The most distinctive feature of this site is a pair of neighboring phenylalanines on a helix of the target, a transposase from the Rickettsia endosymbiont of Urophora cardui. Close by lie a tyrosine on the same helix, an exposed strand edge and a second helix mixing lysines with nonpolar residues. The 65-residue minibinder studied here laid its first strand along the target's strand edge, its sheet against the phenylalanines and its helix against the second target helix. Structures and changes in binding alike were computed with a prediction model; nothing was measured in the laboratory.

Target sequence: MQVINRVKSDENKYSKGSKQIIKIVKQIPQKALNITVGDAGYSALSFIHPLHNEANTVTITRQIIVASHGEFNPTGINRSIYKIYTEKQKTRGRKRFYGAKISCSSSDNLLIPDTEETVVKATKNGNISISISLFKNYLIKGKKQHIMSDKPLNFIQVKVLDASGNGKYNRDLWLCVSGQQKDKISGKEVYEYYRQRFDIEHFFKFGKSKLLMDKFQTNDPNN

Starting binder sequence: MKEINLTFKVIKDGKLIYGIIRIENDDNKSPRIYADLISPSGRVAEYKSKDLDDIVEAIKKFVDE

A model of the two together, with the target as the first chain:
Amino acid sequence: MQVINRVKSDENKYSKGSKQIIKIVKQIPQKALNITVGDAGYSALSFIHPLHNEANTVTITRQIIVASHGEFNPTGINRSIYKIYTEKQKTRGRKRFYGAKISCSSSDNLLIPDTEETVVKATKNGNISISISLFKNYLIKGKKQHIMSDKPLNFIQVKVLDASGNGKYNRDLWLCVSGQQKDKISGKEVYEYYRQRFDIEHFFKFGKSKLLMDKFQTNDPNN
Amino acid sequence: MKEINLTFKVIKDGKLIYGIIRIENDDNKSPRIYADLISPSGRVAEYKSKDLDDIVEAIKKFVDE
């Protein structure tokens, strides 16, 4: 199936889909922790911002990073990334929220991971290594309807290395983690919840037997 | 190609419920909305509706069980 021939239709459906999903998430019982997982089509502020208002919801969305300049600029968000301002506030006047702008071209303002984790996974072609870096508490500039100055985000970078130590995929996987309870979920858990959607999806599409559940397989996400 | 998937997990009283919401939006047709739920005991429920409110009610009942 070719997606390119339906770009305008896909844009309309993602906007409609976002509204449908937000309506459902708002109705999930508030005493339960909800972890909502979306692909790159659900990375826009119109999705992230309303779901942040649901105190019981952590939202994990895929981001596409423009790699040509090494700049950290998640295309779904399409906003620069800032540190949180930590200096003393003035006693009067507007509160300052935004600190230094993150830049890949300046050694002073690079992204530095708060945690790094590695998971080794055996495959028929040898072991792969999954490197997970967590970047906590960054801000983006919002819009009039979607103010983000008080809604810090976490980012996850996932690198998958083959048995020879070479990158298995052309691009690293980037995930944005939002919500008031985002810090209850580790970087490894974020990646696991993101990947698990493929495993659960496979289970429901191809069968619901104890044998299939006991032999749960990680299939190609495109299949 | 107009399949939209949301995976969610609900943690209630230390028990984990898995779910997938699939929405198939077709041009000129009502959407088809699926909710596929798995309880901690492995009980499976499938719901299908054209109405989001039906799906929401099903999820609430399943979570509260």

In the starting model, binder residues T7, K9 and I11 paired through their backbones with target V37, I35 and L33. Binder I38 and V44 covered target F203 and F204, while L52 and V56 met the target helix around I24. Each variant below was compared with the running best at that point.

**Variant 1: E3→R/I38→L**

E3→R/I38→L is predicted to be neutral for binding, and the running best was kept. Binder E3, on strand 1, had no lasting target contact, and R3 only grazed target V7. On strand 3, I38 lay against target F203 and F204; L38 kept both and added M213. Leucine and isoleucine are similarly sized and nonpolar, which probably explains the small effect.

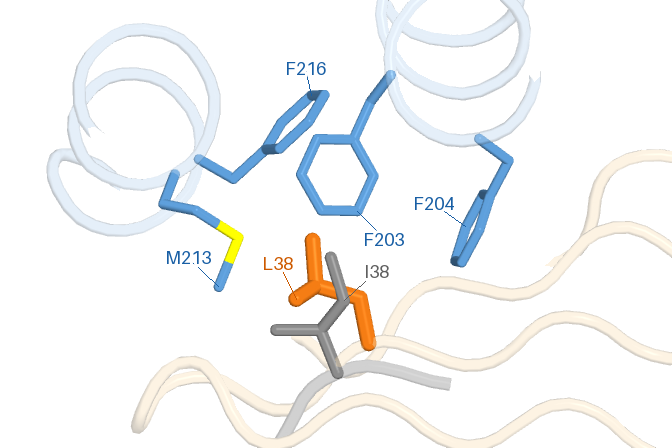
Close-up of I38→L near target F203, F204 and M213, with the old side chain in gray, the new one in orange and target residues in blue. In every panel, a dashed line is a polar contact in that particular model; some don't hold up in repeat predictions, and the text doesn't count them.

**Variant 2: L52→Y**

If L52→Y is tested, it should come out behind the running best, which therefore stayed unchanged. Binder L52, on the helix, packed against target Q20, K23 and I24. With Y52 the model gave no dependable placement, so no new contacts can be described. The larger, more polar tyrosine probably suits this helix-to-helix contact less well than leucine.

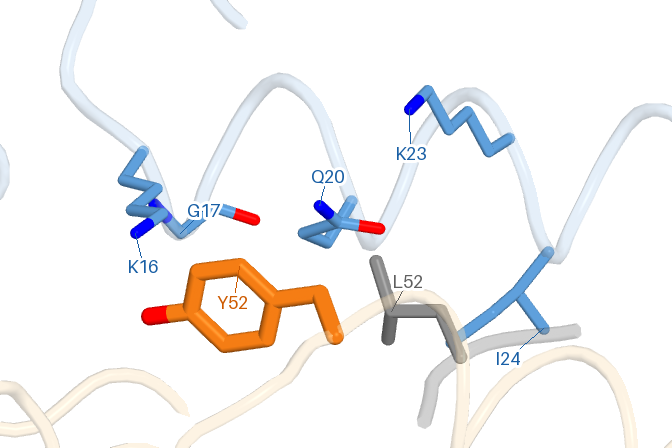
Close-up of L52→Y, with target Q20, K23 and I24.

**Variant 3: I11→D/K60→R**

Scored I11→D/K60→R. Verdict: a large predicted gain, and both mutations were carried forward. I11, on strand 1, had paired with target L33 and packed on it; D11 made no lasting contact. On the helix, K60 had touched target Q27, whereas R60 hydrogen-bonded to the Q27 backbone and packed on P29. The binder also shifted, and K9 now paired with L33 instead of I35. Arginine's greater hydrogen-bonding capacity may have helped, but the two mutations were not separated.

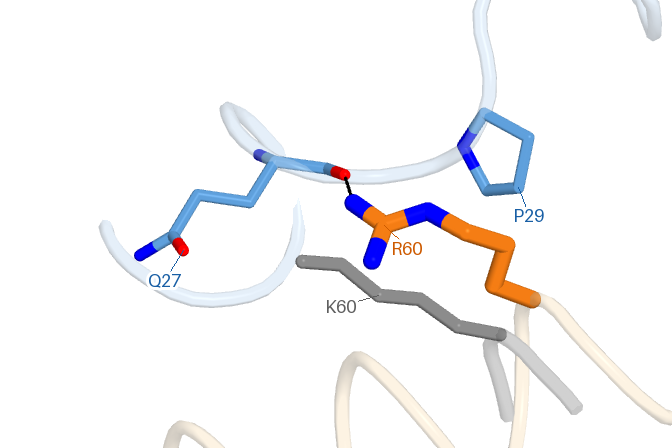
Close-up of K60→R, with target Q27 and P29.

**Variant 4: K9→I**

Modeling suggested that, upon K9→I, the binder gained affinity for the target, and the mutation was carried forward. In the shifted pose, strand 1 residue K9 paired with target L33 and formed a salt bridge with E189. I9 gave up that salt bridge, paired with I35 again and packed on Y193. The binder shifted once more, and N5 gained a backbone hydrogen bond to Y42. A nonpolar side chain probably suits the face of Y193 better than a charged one.

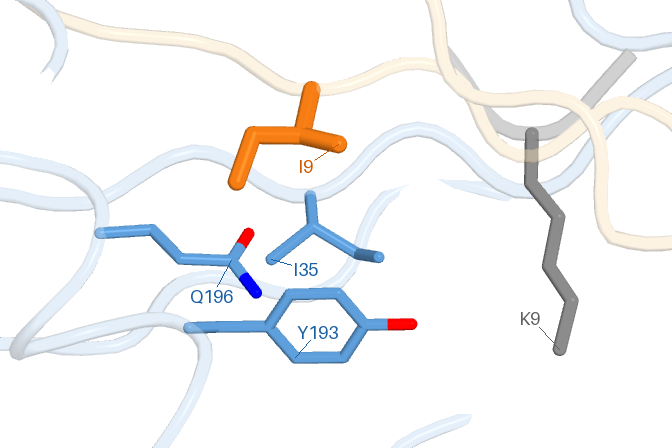
Close-up of K9→I, with the old binder laid onto the new pose and target I35, Y193 and Q196 shown.

**Variant 5: N5→L/D11→E**

If N5→L/D11→E were made, predicted binding of this binder to the target would probably be badly compromised; the running best was retained. Both residues are on strand 1. N5 hydrogen-bonded to target Y42 through its backbone, while D11 paired with L33 and also hydrogen-bonded to Y193. Neither replacement had a reliable modeled position. Glutamate keeps aspartate's charge but is longer, which may have disturbed the Y193 contact; the share due to N5→L is unknown.

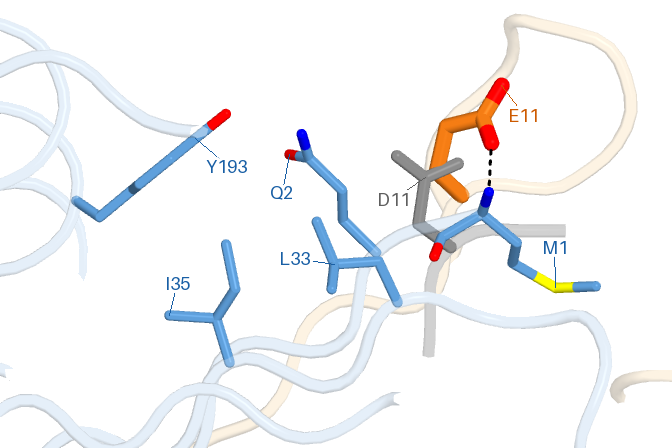
Close-up of D11→E, with target L33, I35 and Y193.

**Variant 6: T7→L/I9→L**

With T7→L/I9→L, the binder appears in the model to bind the target much less tightly, and the running best did not change. On strand 1, T7 paired with target V37, packed on R197 and hydrogen-bonded to E201; I9 paired with I35 and packed on Y193. The pose became uncertain with both leucines in place. Leucine's side chain cannot hydrogen-bond to E201, a likely cost at position 7, although the test does not separate the two mutations.

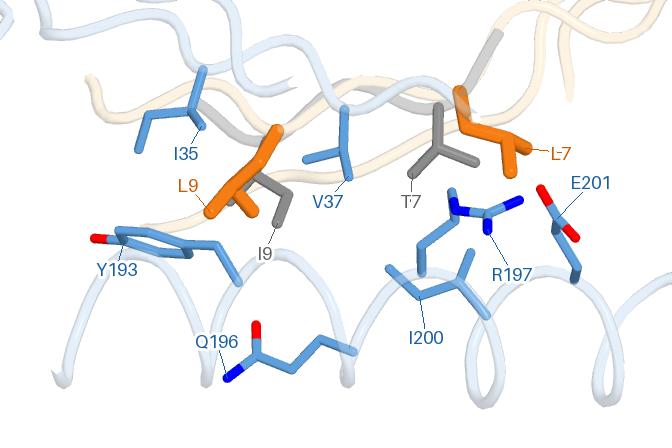
Close-up of T7→L/I9→L, laid onto the earlier design's pose, with target V37, Y193, R197 and E201.

**Variant 7: F8→T**

F8→T is predicted to be strongly unfavorable for binding, so the running best stood. Binder F8, on strand 1, packed against target I28 and T36. T8 had no trustworthy placement in the model. Threonine is smaller and more polar than phenylalanine, and probably could not replace the nonpolar surface lost. As a single mutation, this result points directly to position 8.

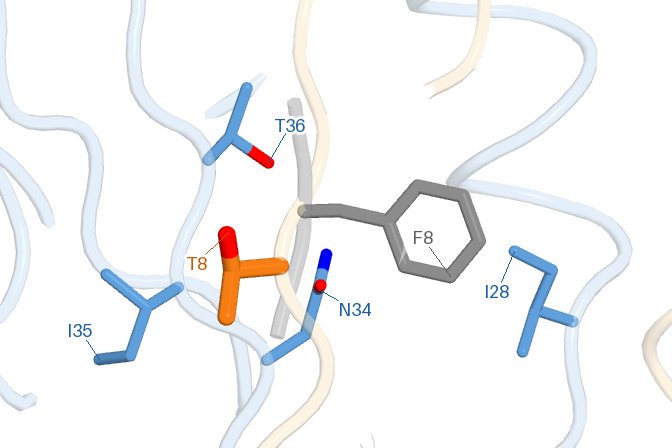
Close-up of F8→T, with target I28 and T36.

**Variant 8: L6→I/T7→F**

If L6→I/T7→F is tested, it should come out behind the running best, which was left as it was. At position 6 on strand 1, isoleucine kept leucine's contacts with target I21, T36, Y42 and F47 and added V37. F7 kept the backbone pairing with V37 and packed on V37, Q196, R197 and I200, but lost threonine's hydrogen bond to E201. D11 also lost its hydrogen bond to Y193. Those lost polar contacts may have outweighed the added packing.

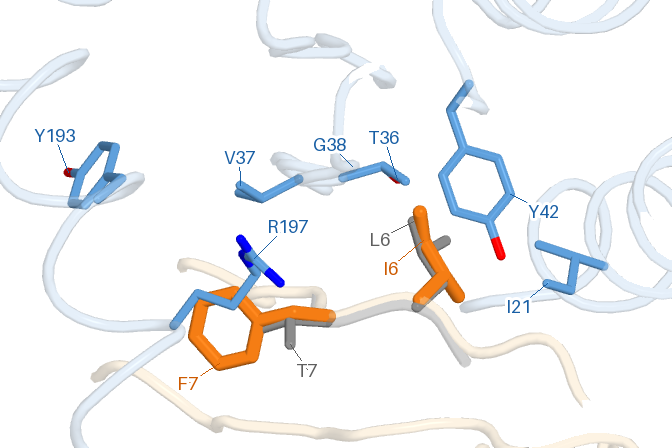
Close-up of L6→I/T7→F, with target V37, Y42, Y193 and R197.

**Variant 9: L6→I/L16→K**

Scored L6→I/L16→K. Verdict: a predicted gain, and both mutations were carried forward. I6 kept the target contacts of L6 and added V37 and G38. On strand 2, L16 had only brushed target Q196, while K16 packed on Y193. Lysine can pair its positive charge and long chain with an aromatic ring, a plausible source of the gain. The contribution of each mutation was not resolved.

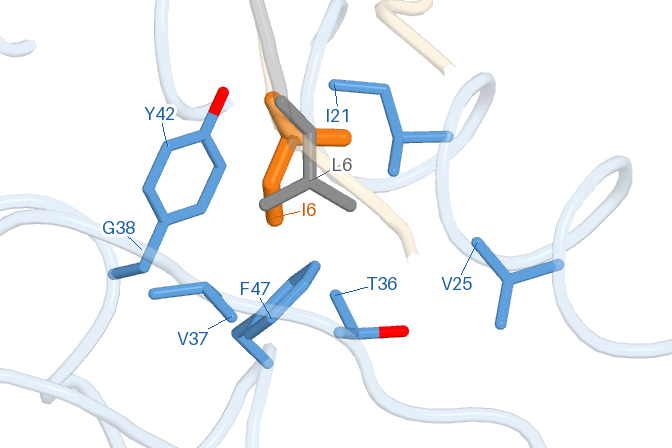
Close-up of L6→I, with target I21, T36, V37, G38, Y42 and F47.

**Variant 10: E3→R/V10→A**

Modeling suggested that, upon E3→R/V10→A, the binder lost much of its affinity for the target; neither mutation was kept. E3 had hydrogen-bonded to target K13 through its backbone, and R3 had no lasting contact. V10, also on strand 1, had lightly touched I28, A32, L33 and N34, of which A10 kept only A32 and L33. Alanine's smaller side chain probably covered less of the target, but the size of the loss is not fully explained.

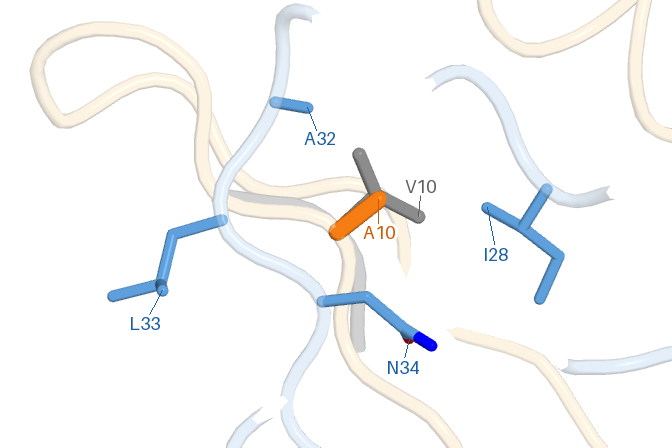
Close-up of V10→A, with target I28, A32, L33 and N34.

**Variant 11: L52→M**

If L52→M were made, predicted binding of this binder to the target would probably be untouched, and the running best was kept. On the binder helix, M52 packed on the same target residues as L52: Q20, K23 and I24. Methionine is nonpolar and close to leucine in size, which probably accounts for the even result.

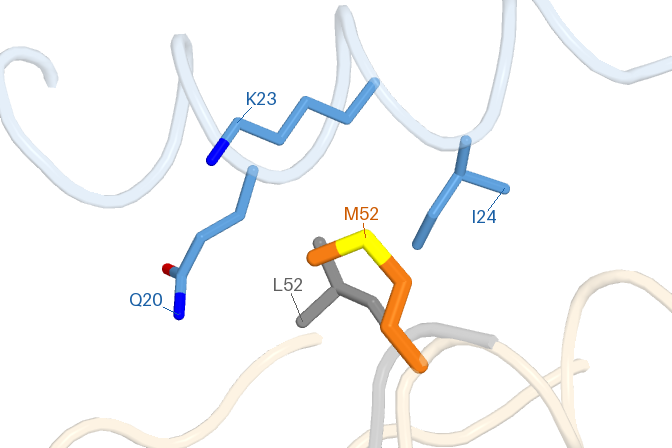
Close-up of L52→M, with target Q20, K23 and I24.

**Variant 12: G42→A/V63→L**

With G42→A/V63→L, the binder appears in the model to bind the target much less tightly, and the running best remained in place. G42, on strand 4, had no lasting target contact, and neither did A42. On the helix, V63 and L63 both packed on target P29. Elsewhere, I4 lost I21, I6 lost G38 and N25 lost its hydrogen bond to Q20, while D53 gained a salt bridge with K23. The contacts at the mutated positions do not explain the large loss.

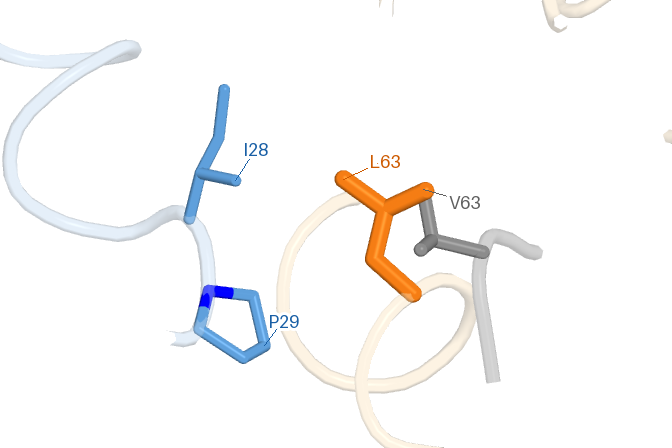
Close-up of V63→L, with target I28 and P29.

**Variant 13: V10→Y/V56→N**

V10→Y/V56→N is predicted to be neutral for binding, and the running best was not replaced. On strand 1, Y10 packed more firmly than V10 on target I28, P29, A32 and N34, and hydrogen-bonded to the backbones of P29 and A32. On the helix, N56 kept Q27 but lost I24. R60 also lost its hydrogen bond to the Q27 backbone. Tyrosine's extra contacts may have offset the cost of a polar asparagine near I24.

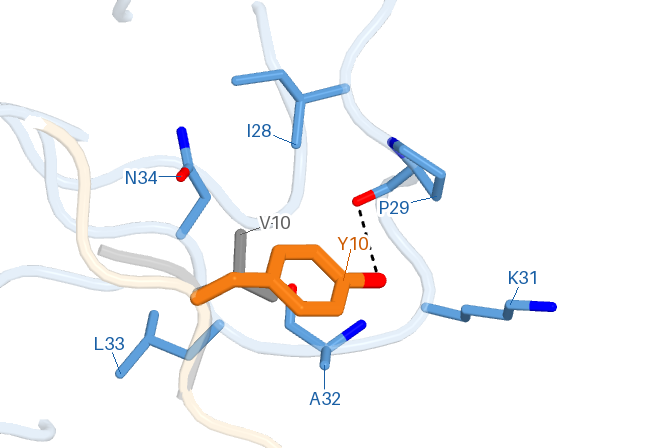
Close-up of V10→Y, with target I28, P29, A32 and N34.

**Variant 14: I20→L/I38→V**

If I20→L/I38→V is tested, it should come out level with the running best, which was retained. On strand 2, I20 packed on target I200 and E201; L20 kept E201, lost I200 and gained F204 and K205. On strand 3, V38 held F204 but lost F203. All these side chains are nonpolar, so the exchange of contacts probably balanced out.

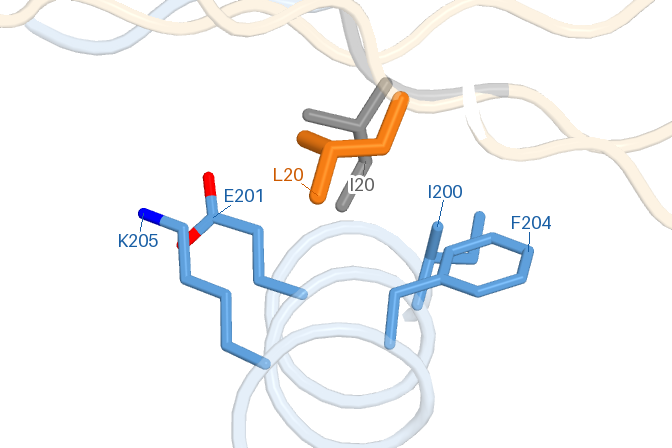
Close-up of I20→L, with target I200, E201, F204 and K205.

**Variant 15: I6→L/G42→D**

Scored I6→L/G42→D. Verdict: a large predicted loss, leaving the running best unchanged. On strand 1, L6 kept target I21, T36 and F47 but lost the V37, G38 and Y42 contacts of I6. On strand 4, D42 merely brushed K210, where G42 had touched nothing. The reduced nonpolar contact at position 6 may have contributed, but the role of D42 remains open.

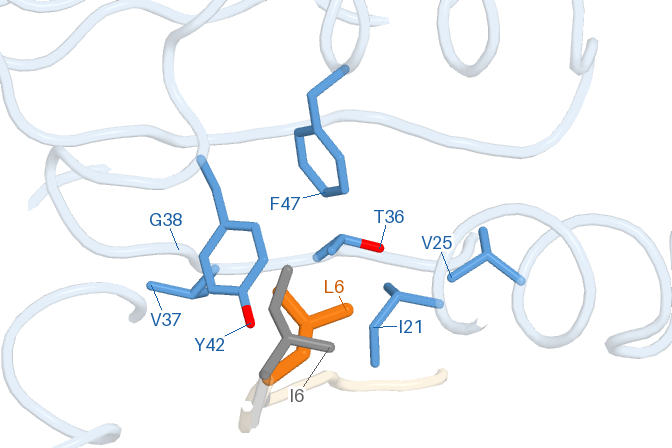
Close-up of I6→L, with target I21, T36, V37, G38, Y42 and F47.

**Variant 16: T7→R/N25→E**

Modeling suggested that, upon T7→R/N25→E, the binder lost much of its affinity for the target, and neither mutation was adopted. R7 kept the strand 1 pairing with target V37 and formed a salt bridge with E201, but sat near the like charges of R6 and R197. On strand 2, N25 had packed on K16 and hydrogen-bonded to Q20; E25 instead hydrogen-bonded to the G17 backbone. Repulsion around R7 probably offset its salt bridge, though E25 may also have mattered.

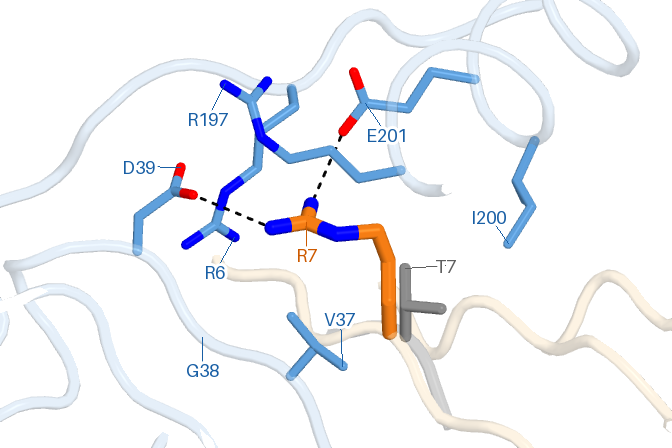
Close-up of T7→R, with target R6, V37, R197 and E201.

**Final design**

The best design overall was variant 9, which carried L6→I, K9→I, I11→D, L16→K and K60→R. It is predicted to bind far better than the starting design.

Final binder sequence: MKEINITFIVDKDGKKIYGIIRIENDDNKSPRIYADLISPSGRVAEYKSKDLDDIVEAIRKFVDE

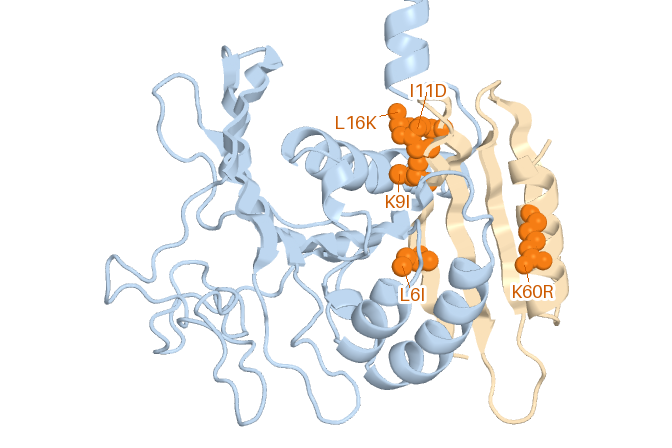
The whole final complex, with the target in pale blue, the binder in pale orange and the side chains that differ from the start as orange spheres.

**What this target wants from a binder**

The predictions favor a first strand that pairs along target L33, I35 and V37 and presents a different side chain type at each key position. Position 8 needs a large nonpolar group against I28; threonine alone cost a great deal. Position 9 favors isoleucine beside Y193, since replacing lysine there was a gain by itself. Position 6 appears to prefer isoleucine in the pocket formed by I21, T36, Y42 and F47, although it was always changed alongside another residue.

Threonine is the safest choice at position 7, between R197 and E201. Leucine, phenylalanine and arginine all accompanied losses, each with a second mutation. Aspartate at position 11 can reach Y193, and lysine at position 16 can lie against the same ring, but neither benefit was isolated.

On the helix, position 52 needs a flexible nonpolar side chain: leucine and methionine scored alike, while tyrosine was worse. Arginine at position 60 suits the Q27 backbone and P29, with its separate effect unknown. Against F203 and F204, position 38 tolerated isoleucine, leucine or valine in paired tests.

The predictions advise against shrinking F8, placing a positive charge beside R197, or replacing G42 without testing it alone, since both variants that changed this glycine lost heavily for reasons the contacts leave unclear.